# Meeting a Strand Face with a Nanobody: The MmcQ/YjbR Protein of *Amycolatopsis suaedae*

The surface covered by this binder is mostly strand, with a loop at its edge. It is mixed in character: aromatic side chains and a methionine offer apolar contact, arginines lend positive charge, and a glutamate and a glutamine add polar points. The target is an MmcQ/YjbR family DNA-binding protein, and the binder is a nanobody. Every structure and every outcome below was computed by a predictive model; none has been tested at the bench.

Target sequence: MPTIDDVRDLSLALPDTTEGTHFRMPSFEVGGKHFAVVQKGKNRVLLYLAESDGRSAIAKDPQAVSESIRRDKWEGVWVDLSSVKAPTLKKLVTLAHKTKSG

Starting nanobody: QVQLVESGGGLVQPGGSLRLSCAASRSVSDFYYYGWYRQAPGKERESVASHNAYGDTYYADSVKGRFTISRDNAKNTVYLQMNSLKPEDTAVYYCTTALDADSELSWGQGTQVTVSS

Computed backbone of the complex, before any changes:
């Protein structure tokens, strides 16, 4: 099963990625924009996917991938590291990075 | 913009307790982040306690087990309960919040806490 360290390794392997914190959560950024934020206490990562990509990811793996909506606005998807398979995590982290690259 | 007003500071003896209040100009359930920072003379401002929209609560190691952050949604108020106070807790305490993930922090004016014999 993927770990928080795997999220870190996958993220830092992507071009121009830096590690930081976002309100006490480990974060991974490209061009000053967060594309992944880790919630350690629930063993999950928030990936800032575009809504269409996020909805597609949820449909493919609804047990591991769920929507994150805050105050009626799409935010991205939560990926449960206890349920997700490693190839899926890598694909979604890569996609979130691409979404925030600019 | 969120307006924040702190209260509850004062002079207290070592081992004593204080409860700080932070009245907010809007529902505290809307906040992405709320917390307490403190700044002692000659030191940098440091985070003391905070809570985020995803349910994480943070405490600085120096206050763990002694301080508790909480909120009362009906009163639009955030609290910091400070027990077993020590002289090194002497500082100005600031309430802070972010409405959204990409918002700048809003800050209160601060309330002085002095722990001295």
């Amino acid at each position: 099963m993927p770990t928080i360290d795997d999220v870190r390794d996958l993220s830092l392997a992507l071009p121009d990625t830096t590690e930081g914190t976002h309100f006490r959560m480990p974060s991974f950024e490209v061009g000053g924009k967060h594309f992944a934020v880790v919630q350690k206490g629930k063993n999950r990562v928030l990936l800032y996917l575009a809504e269409s990509d996020g909805r597609s990811a949820i449909a493919k793996d609804p047990q591991a991938v769920s929507e994150s909506i805050r105050r009626d606005k799409w935010e991205g998807v939560w990926v449960d590291l206890s349920s997700v398979k490693a190839p899926t995590l890598k694909k979604l982290v890569t996609l979130a990075h691409k979404t925030k690259s600019g | 913009q969120v307006q924040l007003v702190e209260s509850g500071g004062g002079l207290v003896q070592p081992g004593g307790s204080l409860r700080l209040s932070c009245a907010a100009s809007r529902s505290v359930s809307d906040f992405y982040y709320y917390g307490w920072y403190r700044q002692a003379p000659g030191k940098e401002r440091e985070s003391v306690a905070s809570h985020n929209a995803y349910g994480d609560t943070y405490y600085a190691d120096s206050v763990k087990g002694r301080f508790t952050i909480s909120r009362d949604n009906a009163k639009n108020t955030v609290y910091l309960q400070m027990n077993s106070l020590k002289p090194e807790d002497t500082a100005v305490y600031y309430c802070t919040t972010a409405l959204d993930a990409d918002s700048e922090l809003s800050w209160g004016q601060g309330t002085q806490v002095t722990v001295s014999s």

Residues are numbered sequentially along each chain, not by an antibody scheme. In the starting model, the binder's first loop set Tyr32 and Tyr33 against the target's Phe23, and Tyr32 also met the target's His22 and Arg70. In the second loop, Tyr54 lay on the target's Met25, Glu75 and Trp78, Asp56 hydrogen-bonded to the target's Gln39, and Tyr58 packed on the target's Arg24. In the third, Asp100 formed salt bridges with the target's Arg70 and Arg71. This was the first template.

## Valine in place of Tyr33, isoleucine in place of Ala101

This candidate put valine in place of Tyr33 and isoleucine in place of Ala101. Its predicted effect on binding, relative to the template, was to improve it, and it became the new template. Val33 kept the contact with the target's Phe23. Ala101 had made only slight contact, whereas Ile101 packed on the target's His22, His34, Val37 and Tyr48. Binder Asp102 also gained a hydrogen bond to the target's His34, while Tyr32 lost several contacts. The larger apolar side chain at 101 probably helped, though the two replacements were not separated.

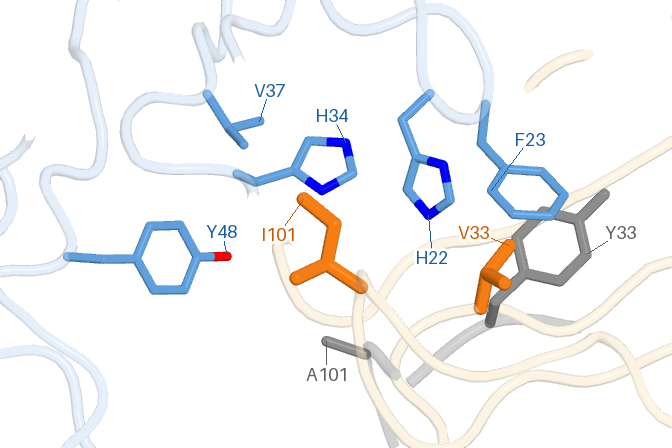
Valine in place of Tyr33 and isoleucine in place of Ala101, with the old side chains gray, the new ones orange, and the target's His22, Phe23, His34, Val37 and Tyr48 blue. Only one of the repeated predictions is pictured each time, with dashes for its possible hydrogen bonds; some don't hold up in repeat predictions, and the text doesn't count them.

## Tryptophan in place of Asp102

Tryptophan in place of Asp102 was predicted to hurt binding, so the template stayed. Asp102 had hydrogen-bonded to the target's His34. Trp102 instead packed on six target residues, from His34 to Tyr48, and its side chain hydrogen-bonded to the backbone of the target's Glu75. Elsewhere, binder Tyr54 lost its backbone hydrogen bond to the target's Gln39, and Asp56 lost its packing there. The bulky ring may have gained its contacts at the second loop's expense.

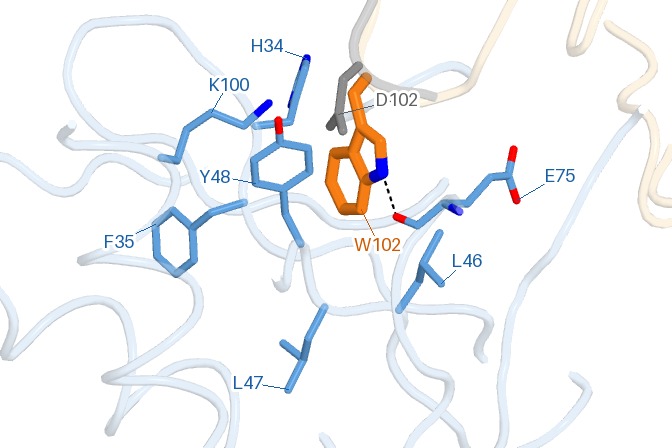
Tryptophan in place of Asp102, the old binder laid onto the new pose, with the target's His34, Phe35, Leu46, Leu47, Tyr48, Glu75 and Lys100.

## Threonine in place of Tyr32, glutamate in place of Asp100

Here is what threonine in place of Tyr32 together with glutamate in place of Asp100 did to this binder: it lowered the predicted affinity, and by a wide margin. The template was kept. Tyr32 had packed on the target's His22 and Met25; Thr32 offered a hydrogen bond to the target's Arg70 instead. Asp100 had bridged the target's Arg70 and Arg71, but Glu100 held only Arg71. The loss of aromatic packing may have contributed, but this pair alone cannot apportion the blame.

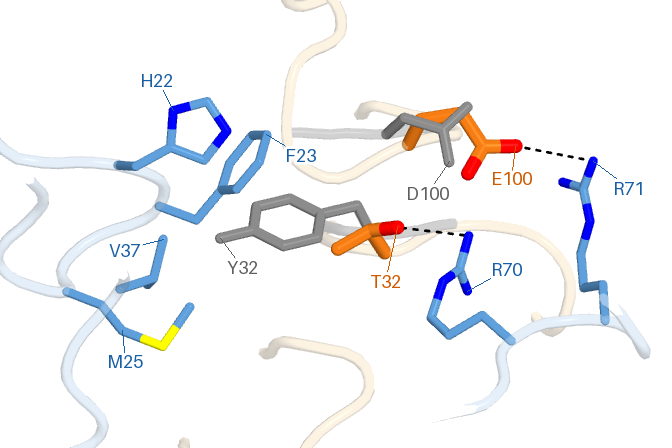
Threonine in place of Tyr32 and glutamate in place of Asp100, with the target's His22, Phe23, Met25, Val37, Arg70 and Arg71.

## Leucine in place of Asn52, valine in place of Ile101

The bottom line on leucine in place of Asn52 with valine in place of Ile101 was poorer predicted binding, and the template did not change. Leu52 kept the contact of Asn52 with the target's Met25 and added one with the target's Phe23. Val101 gained a backbone hydrogen bond to the target's His22 but no longer packed on the target's Val37. Valine's smaller size may explain that lost contact; which replacement did the harm remains open.

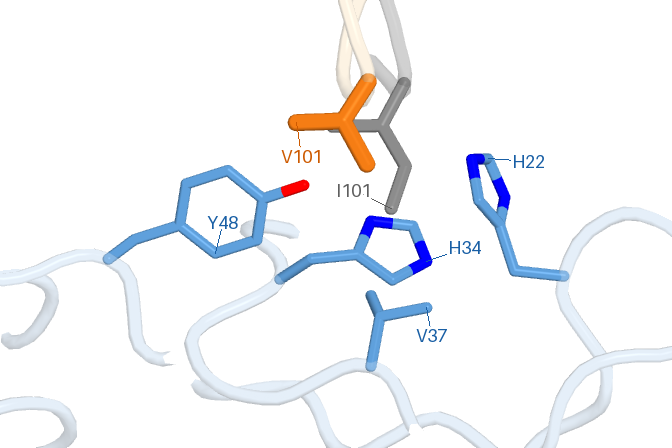
Valine in place of Ile101, with the target's His22, His34, Val37 and Tyr48.

## Threonine in place of Tyr32

Threonine in place of Tyr32, now on its own, was classed by prediction as affinity-reducing, and the template stood. As in the earlier pair, packing on the target's His22 and Met25 gave way to a hydrogen bond with the target's Arg70. In this setting, a small polar side chain probably could not make up for the lost ring. The drop was smaller than when Glu100 came along too, which hints that the longer acid at 100 did harm of its own.

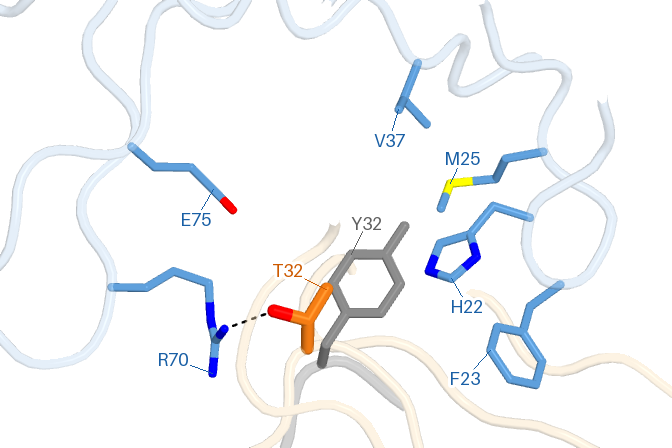
Threonine in place of Tyr32, with the target's His22, Phe23, Met25, Val37, Arg70 and Glu75.

## Arginine in place of Tyr32, arginine in place of Tyr54, serine in place of Asp102

The predicted effect of this triple candidate, with arginine in place of both Tyr32 and Tyr54 and serine in place of Asp102, was to reduce binding severely. The template remained. Tyr54 had been a hub, packing on the target's Met25, Leu46, Glu75 and Trp78 and hydrogen-bonding to Gln39 and Glu75. The model could not place the variant reliably, so its contacts are unknown. Added positive charge near the target's arginines is a plausible cause, but the three replacements cannot be told apart.

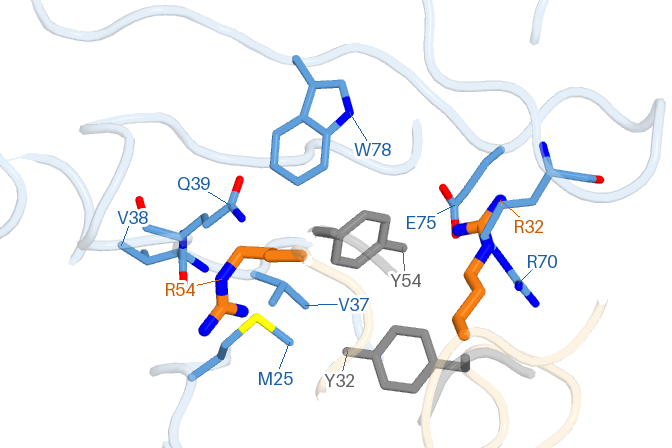
Arginine in place of Tyr32 and of Tyr54, the variant laid onto the earlier design's pose, with the target's Met25, Val37, Val38, Gln39, Arg70, Glu75 and Trp78.

## Glutamine in place of Asp56

Glutamine in place of Asp56 was predicted to hurt binding badly, and the template was retained. Asp56 had both packed on and hydrogen-bonded to the target's Gln39. Glutamine can also form hydrogen bonds, but it is longer and carries no charge. No trustworthy placement emerged for the variant. The extra length may not fit here; the single replacement does at least pin the loss to this position.

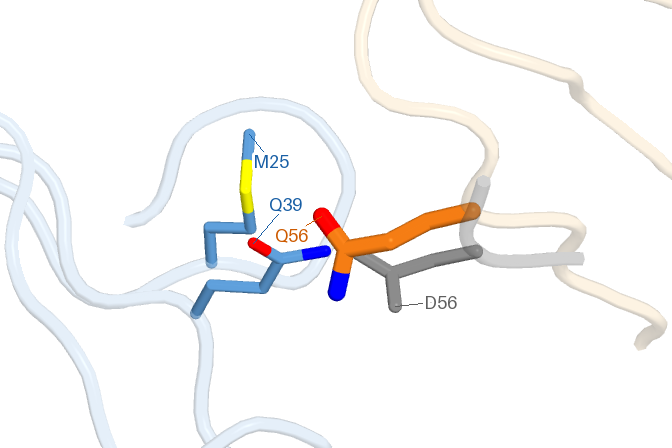
Glutamine in place of Asp56, with the target's Met25 and Gln39.

## Phenylalanine in place of Tyr32, proline in place of Ile101

Here is what phenylalanine in place of Tyr32 and proline in place of Ile101 did to the nanobody: they lowered its predicted affinity, leaving the template as it was. Phe32 kept the packing on the target's His22 and Met25 and added Phe23. Pro101 kept none of the packing of Ile101 on four target residues, and had only a backbone hydrogen bond to the target's His22. That lost apolar contact is the likelier cause, though the pair was not split.

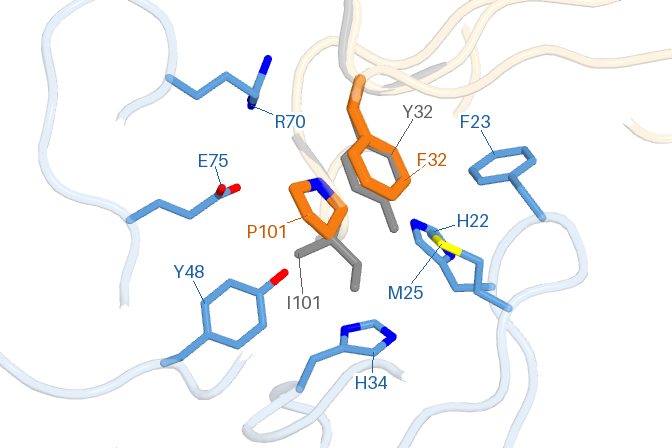
Phenylalanine in place of Tyr32 and proline in place of Ile101, with the target's His22, Phe23, Met25, His34, Tyr48, Arg70 and Glu75.

## Glutamate in place of Tyr32, phenylalanine in place of Leu99

The bottom line on glutamate in place of Tyr32 with phenylalanine in place of Leu99 was poorer expected binding; the template held. Glu32 hydrogen-bonded to the target's His22 and packed on its Arg70, but also sat near the like-charged Glu75 of the target. Phe99 preserved the backbone hydrogen bond of Leu99 to the target's Arg70 and added packing on Arg71. Repulsion between the two glutamates may have contributed, but the shares of the two replacements are unknown.

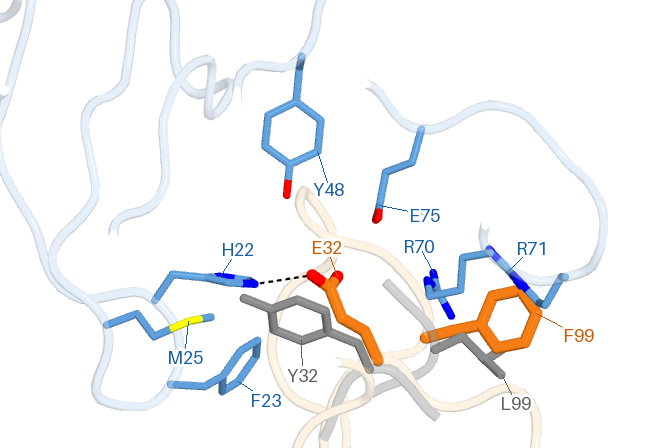
Glutamate in place of Tyr32 and phenylalanine in place of Leu99, with the target's His22, Phe23, Met25, Tyr48, Arg70, Arg71 and Glu75.

## Leucine in place of Tyr32

Leucine in place of Tyr32 was classed by prediction as affinity-enhancing, and it was carried forward as the new template. The ring's packing on the target's His22 and Met25 was exchanged for leucine's packing on the target's Phe23 and Arg70. Binder Ala98 also came to rest on Phe23. A compact apolar side chain seems to suit this spot beside the phenylalanine, and since nothing else was altered, the predicted gain belongs to this replacement.

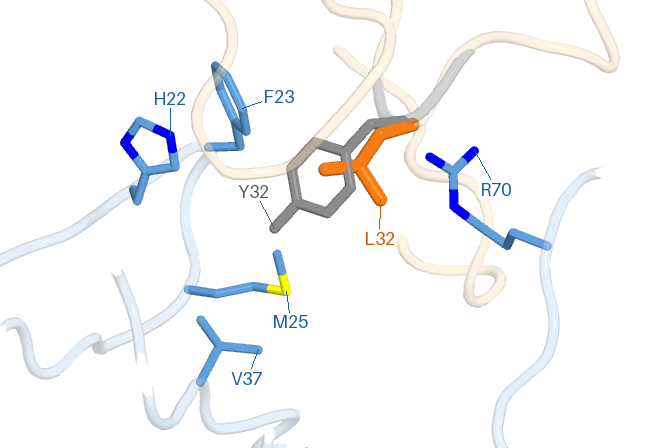
Leucine in place of Tyr32, with the target's His22, Phe23, Met25, Val37 and Arg70.

## Threonine in place of Leu32, aspartate in place of Tyr58, tryptophan in place of Asp102

The predicted effect of threonine in place of Leu32, aspartate in place of Tyr58 and tryptophan in place of Asp102 was to improve binding. This candidate became the template. The binder shifted on the target. Thr32 hydrogen-bonded to the target's Arg70, Asp58 formed a salt bridge with its Arg24, and Trp102 packed on seven target residues from His34 to Tyr48. Binder Ser50 gained a side-chain hydrogen bond to the backbone of the target's Phe23.

Thr32 and Trp102 had each been predicted to weaken an earlier template when tried alone. The opposite charges of Asp58 and Arg24 may have helped here, but the gain belongs to the combination.

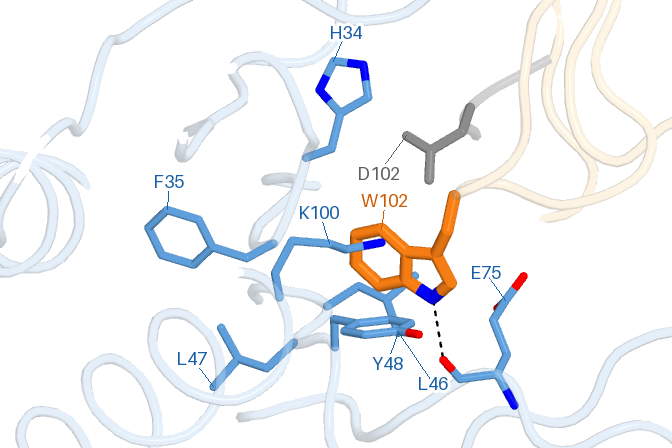
Tryptophan in place of Asp102, with the target's His34, Phe35, Leu46, Leu47, Tyr48, Glu75 and Lys100.

## Aspartate in place of Phe31, leucine in place of Val33

Aspartate in place of Phe31 with leucine in place of Val33 was predicted to hurt binding, so the template was unchanged. Phe31 had scarcely met the target's Arg70, while Asp31 made a backbone hydrogen bond to it. Leu33 still packed on the target's Phe23. Neighboring Asp30, however, lost its own backbone hydrogen bond to Arg70 and its packing on Arg71. With contacts both gained and lost, the model offers no clear explanation.

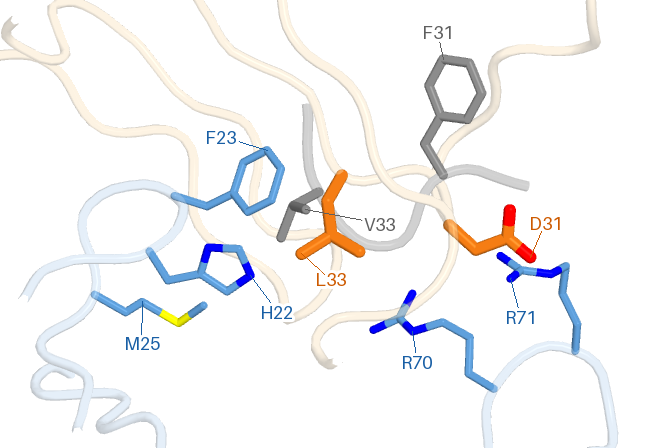
Aspartate in place of Phe31 and leucine in place of Val33, with the target's His22, Phe23, Met25, Arg70 and Arg71.

## Phenylalanine in place of Thr32, phenylalanine in place of Asp58, serine in place of Trp102

Here is what phenylalanine in place of both Thr32 and Asp58, with serine in place of Trp102, did to the design: it lowered the computed affinity. The template survived. Phe32 packed on the target's Phe23. Phe58 still lay on the target's Arg24 but could not form the salt bridge, and Ser102 made only slight contact with the target's His22 and His34. The pose shifted again. Losing tryptophan's broad packing probably mattered, though three replacements moved together.

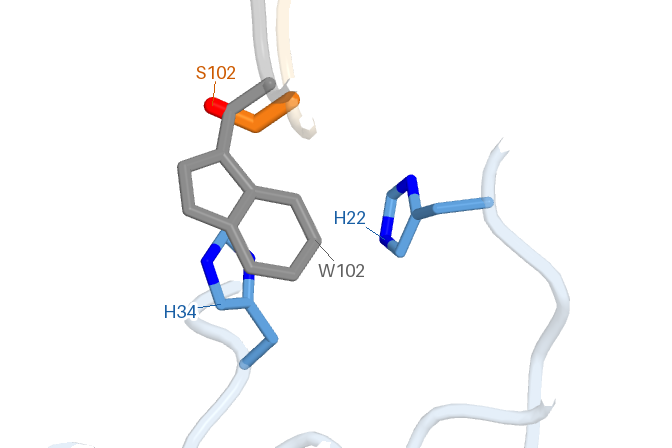
Serine in place of Trp102, the old binder laid onto the new pose, with the target's His22 and His34.

## Glutamine in place of Tyr54

The bottom line on glutamine in place of Tyr54 was much poorer predicted binding, and the template was not replaced. Tyr54 had packed on the target's Leu46, Glu75 and Trp78, hydrogen-bonded to Glu75, and made backbone hydrogen bonds to Gln39 and Lys42. The variant could not be positioned with any certainty. Glutamine is polar but has no aromatic ring, which is probably why it could not stand in for tyrosine.

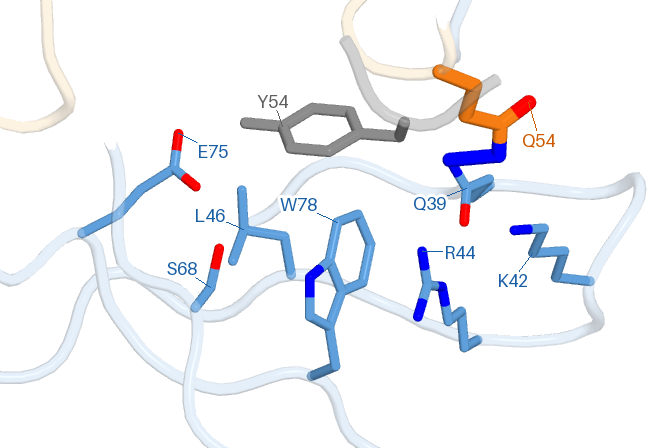
Glutamine in place of Tyr54, with the target's Gln39, Lys42, Arg44, Leu46, Ser68, Glu75 and Trp78.

## Tyrosine in place of Val33, alanine in place of Ile101, tyrosine in place of Trp102

Tyrosine in place of Val33, alanine in place of Ile101 and tyrosine in place of Trp102 were together classed by prediction as strongly affinity-reducing. The template stayed in force. Ile101 had packed on the target's His22, Leu46 and Glu75, beside the wide footprint of Trp102. The variant's placement was too uncertain to read. Less apolar bulk at 101 is one plausible reason, but the effects cannot be divided.

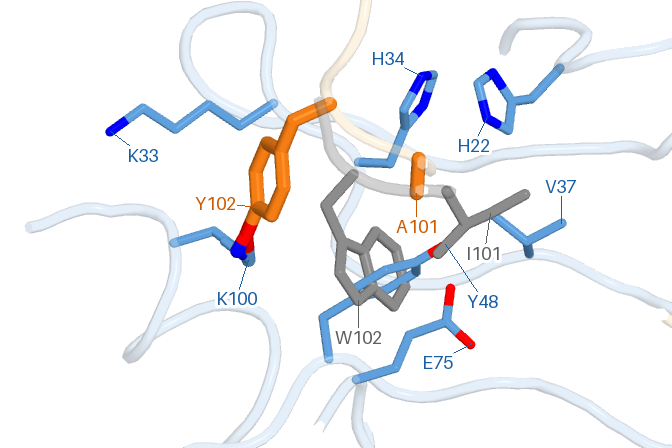
Alanine in place of Ile101 and tyrosine in place of Trp102, with the target's His22, Lys33, His34, Val37, Tyr48, Glu75 and Lys100.

## Valine in place of Ser29, glutamate in place of Asp56, asparagine in place of Asp58

The predicted effect of valine in place of Ser29, glutamate in place of Asp56 and asparagine in place of Asp58 was to reduce binding greatly; the template carried on. Ser29 had barely reached the target's Arg70, so the two second-loop positions had more to lose: Asp56 held the target's Gln39 and Asp58 its Arg24. No dependable pose was obtained. Asparagine's lack of charge opposite Arg24 may have hurt, but no replacement was isolated.

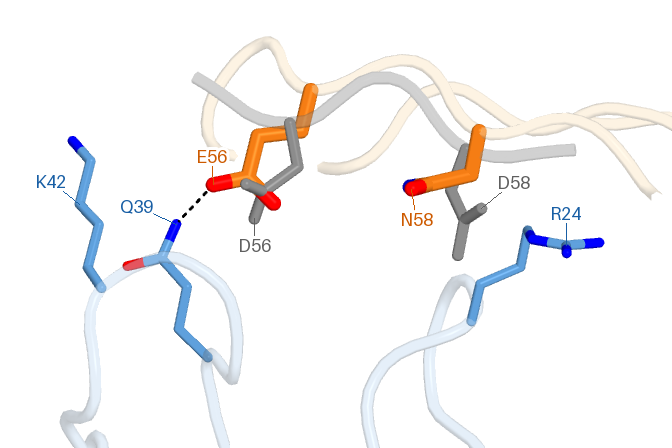
Glutamate in place of Asp56 and asparagine in place of Asp58, with the target's Arg24, Gln39 and Lys42.

## Asparagine in place of Thr32, alanine in place of Asn52

Asparagine in place of Thr32 with alanine in place of Asn52 was predicted to hurt binding severely, so the template remained. Thr32 had hydrogen-bonded to the target's Arg70, and Asn52 had packed on its Met25. These are modest contacts, and asparagine is itself polar, so they do not account for so large a loss. The variant's own arrangement was unresolved.

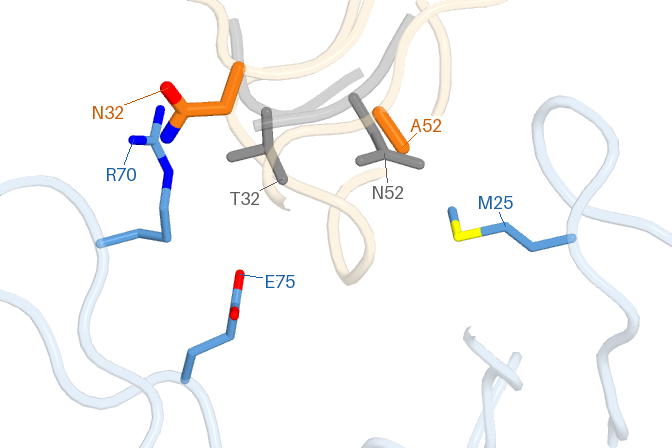
Asparagine in place of Thr32 and alanine in place of Asn52, the variant laid onto the earlier design's pose, with the target's Met25, Arg70 and Glu75.

## Aspartate in place of Ser50

Here is what aspartate in place of Ser50 did to the binder: it lowered the predicted affinity sharply, and the template was kept. Ser50 had hydrogen-bonded through its side chain to the backbone of the target's Phe23 and packed on Phe23 and Arg24. An acid near Arg24 might have looked attractive on charge alone. Aspartate is larger, however, and may not fit where serine did; without a reliable pose, that remains a guess.

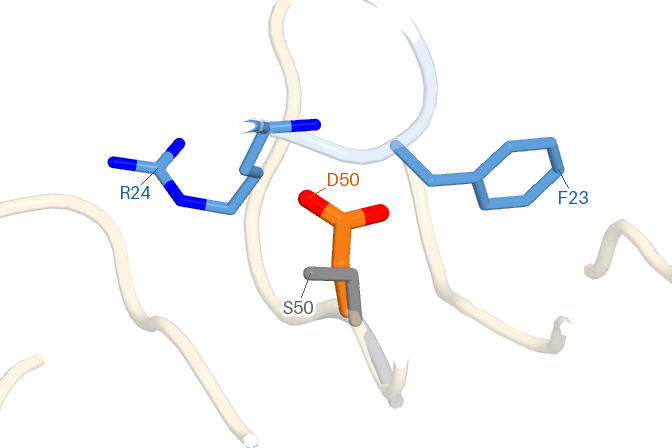
Aspartate in place of Ser50, the variant laid onto the earlier design's pose, with the target's Phe23 and Arg24.

## The best design

The best design overall was the candidate that brought in Thr32, Asp58 and Trp102, on top of the earlier Val33 and Ile101. It was predicted to bind far better than the starting nanobody, and its modelled interface was a confident one.

Final nanobody: QVQLVESGGGLVQPGGSLRLSCAASRSVSDFTVYGWYRQAPGKERESVASHNAYGDTDYADSVKGRFTISRDNAKNTVYLQMNSLKPEDTAVYYCTTALDIWSELSWGQGTQVTVSS

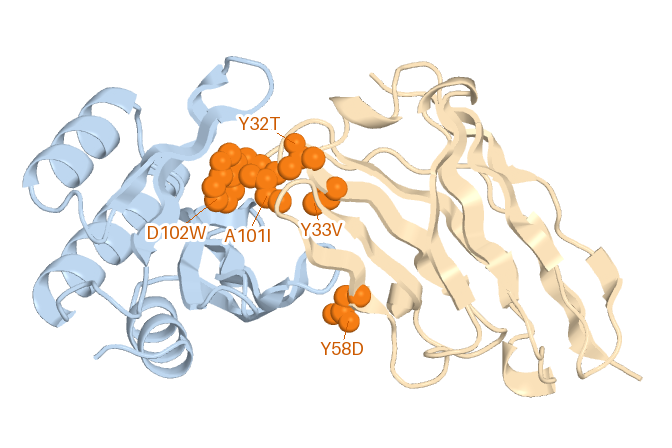
The whole final complex, with the target pale blue, the binder pale orange, and the side chains that differ from the start shown as orange spheres.

## What this target wants from a binder

The predictions favor a second loop that is left largely intact. Tyr54 should stay aromatic, since glutamine alone was very costly in the model and arginine appeared in another heavy loss. Asp56 should stay a short acid opposite the target's Gln39: glutamine alone failed badly, and glutamate was in a group that did too. Position 50 wants the small serine, not aspartate. Asn52 is best left alone, though leucine and alanine there were tested only in company.

Aspartate at 58 suits the target's Arg24 by charge. Phenylalanine and asparagine there both belonged to poorer groups, so the case is suggestive, not proven.

In the third loop, the predictions favor isoleucine at 101, where valine, proline and alanine all came with losses, and aspartate at 100 near the target's arginines. Tryptophan at 102 can cover the strand from His34 to Tyr48, but it paid off only alongside Thr32 and Asp58.

The first loop depends most on context. At 33, valine is enough to meet the target's Phe23. At 32, leucine alone improved on tyrosine and threonine alone did not, yet threonine belongs to the best combination. The broader caution is to avoid longer or charged replacements at snug positions, and to retest a rejected side chain once its surroundings have changed.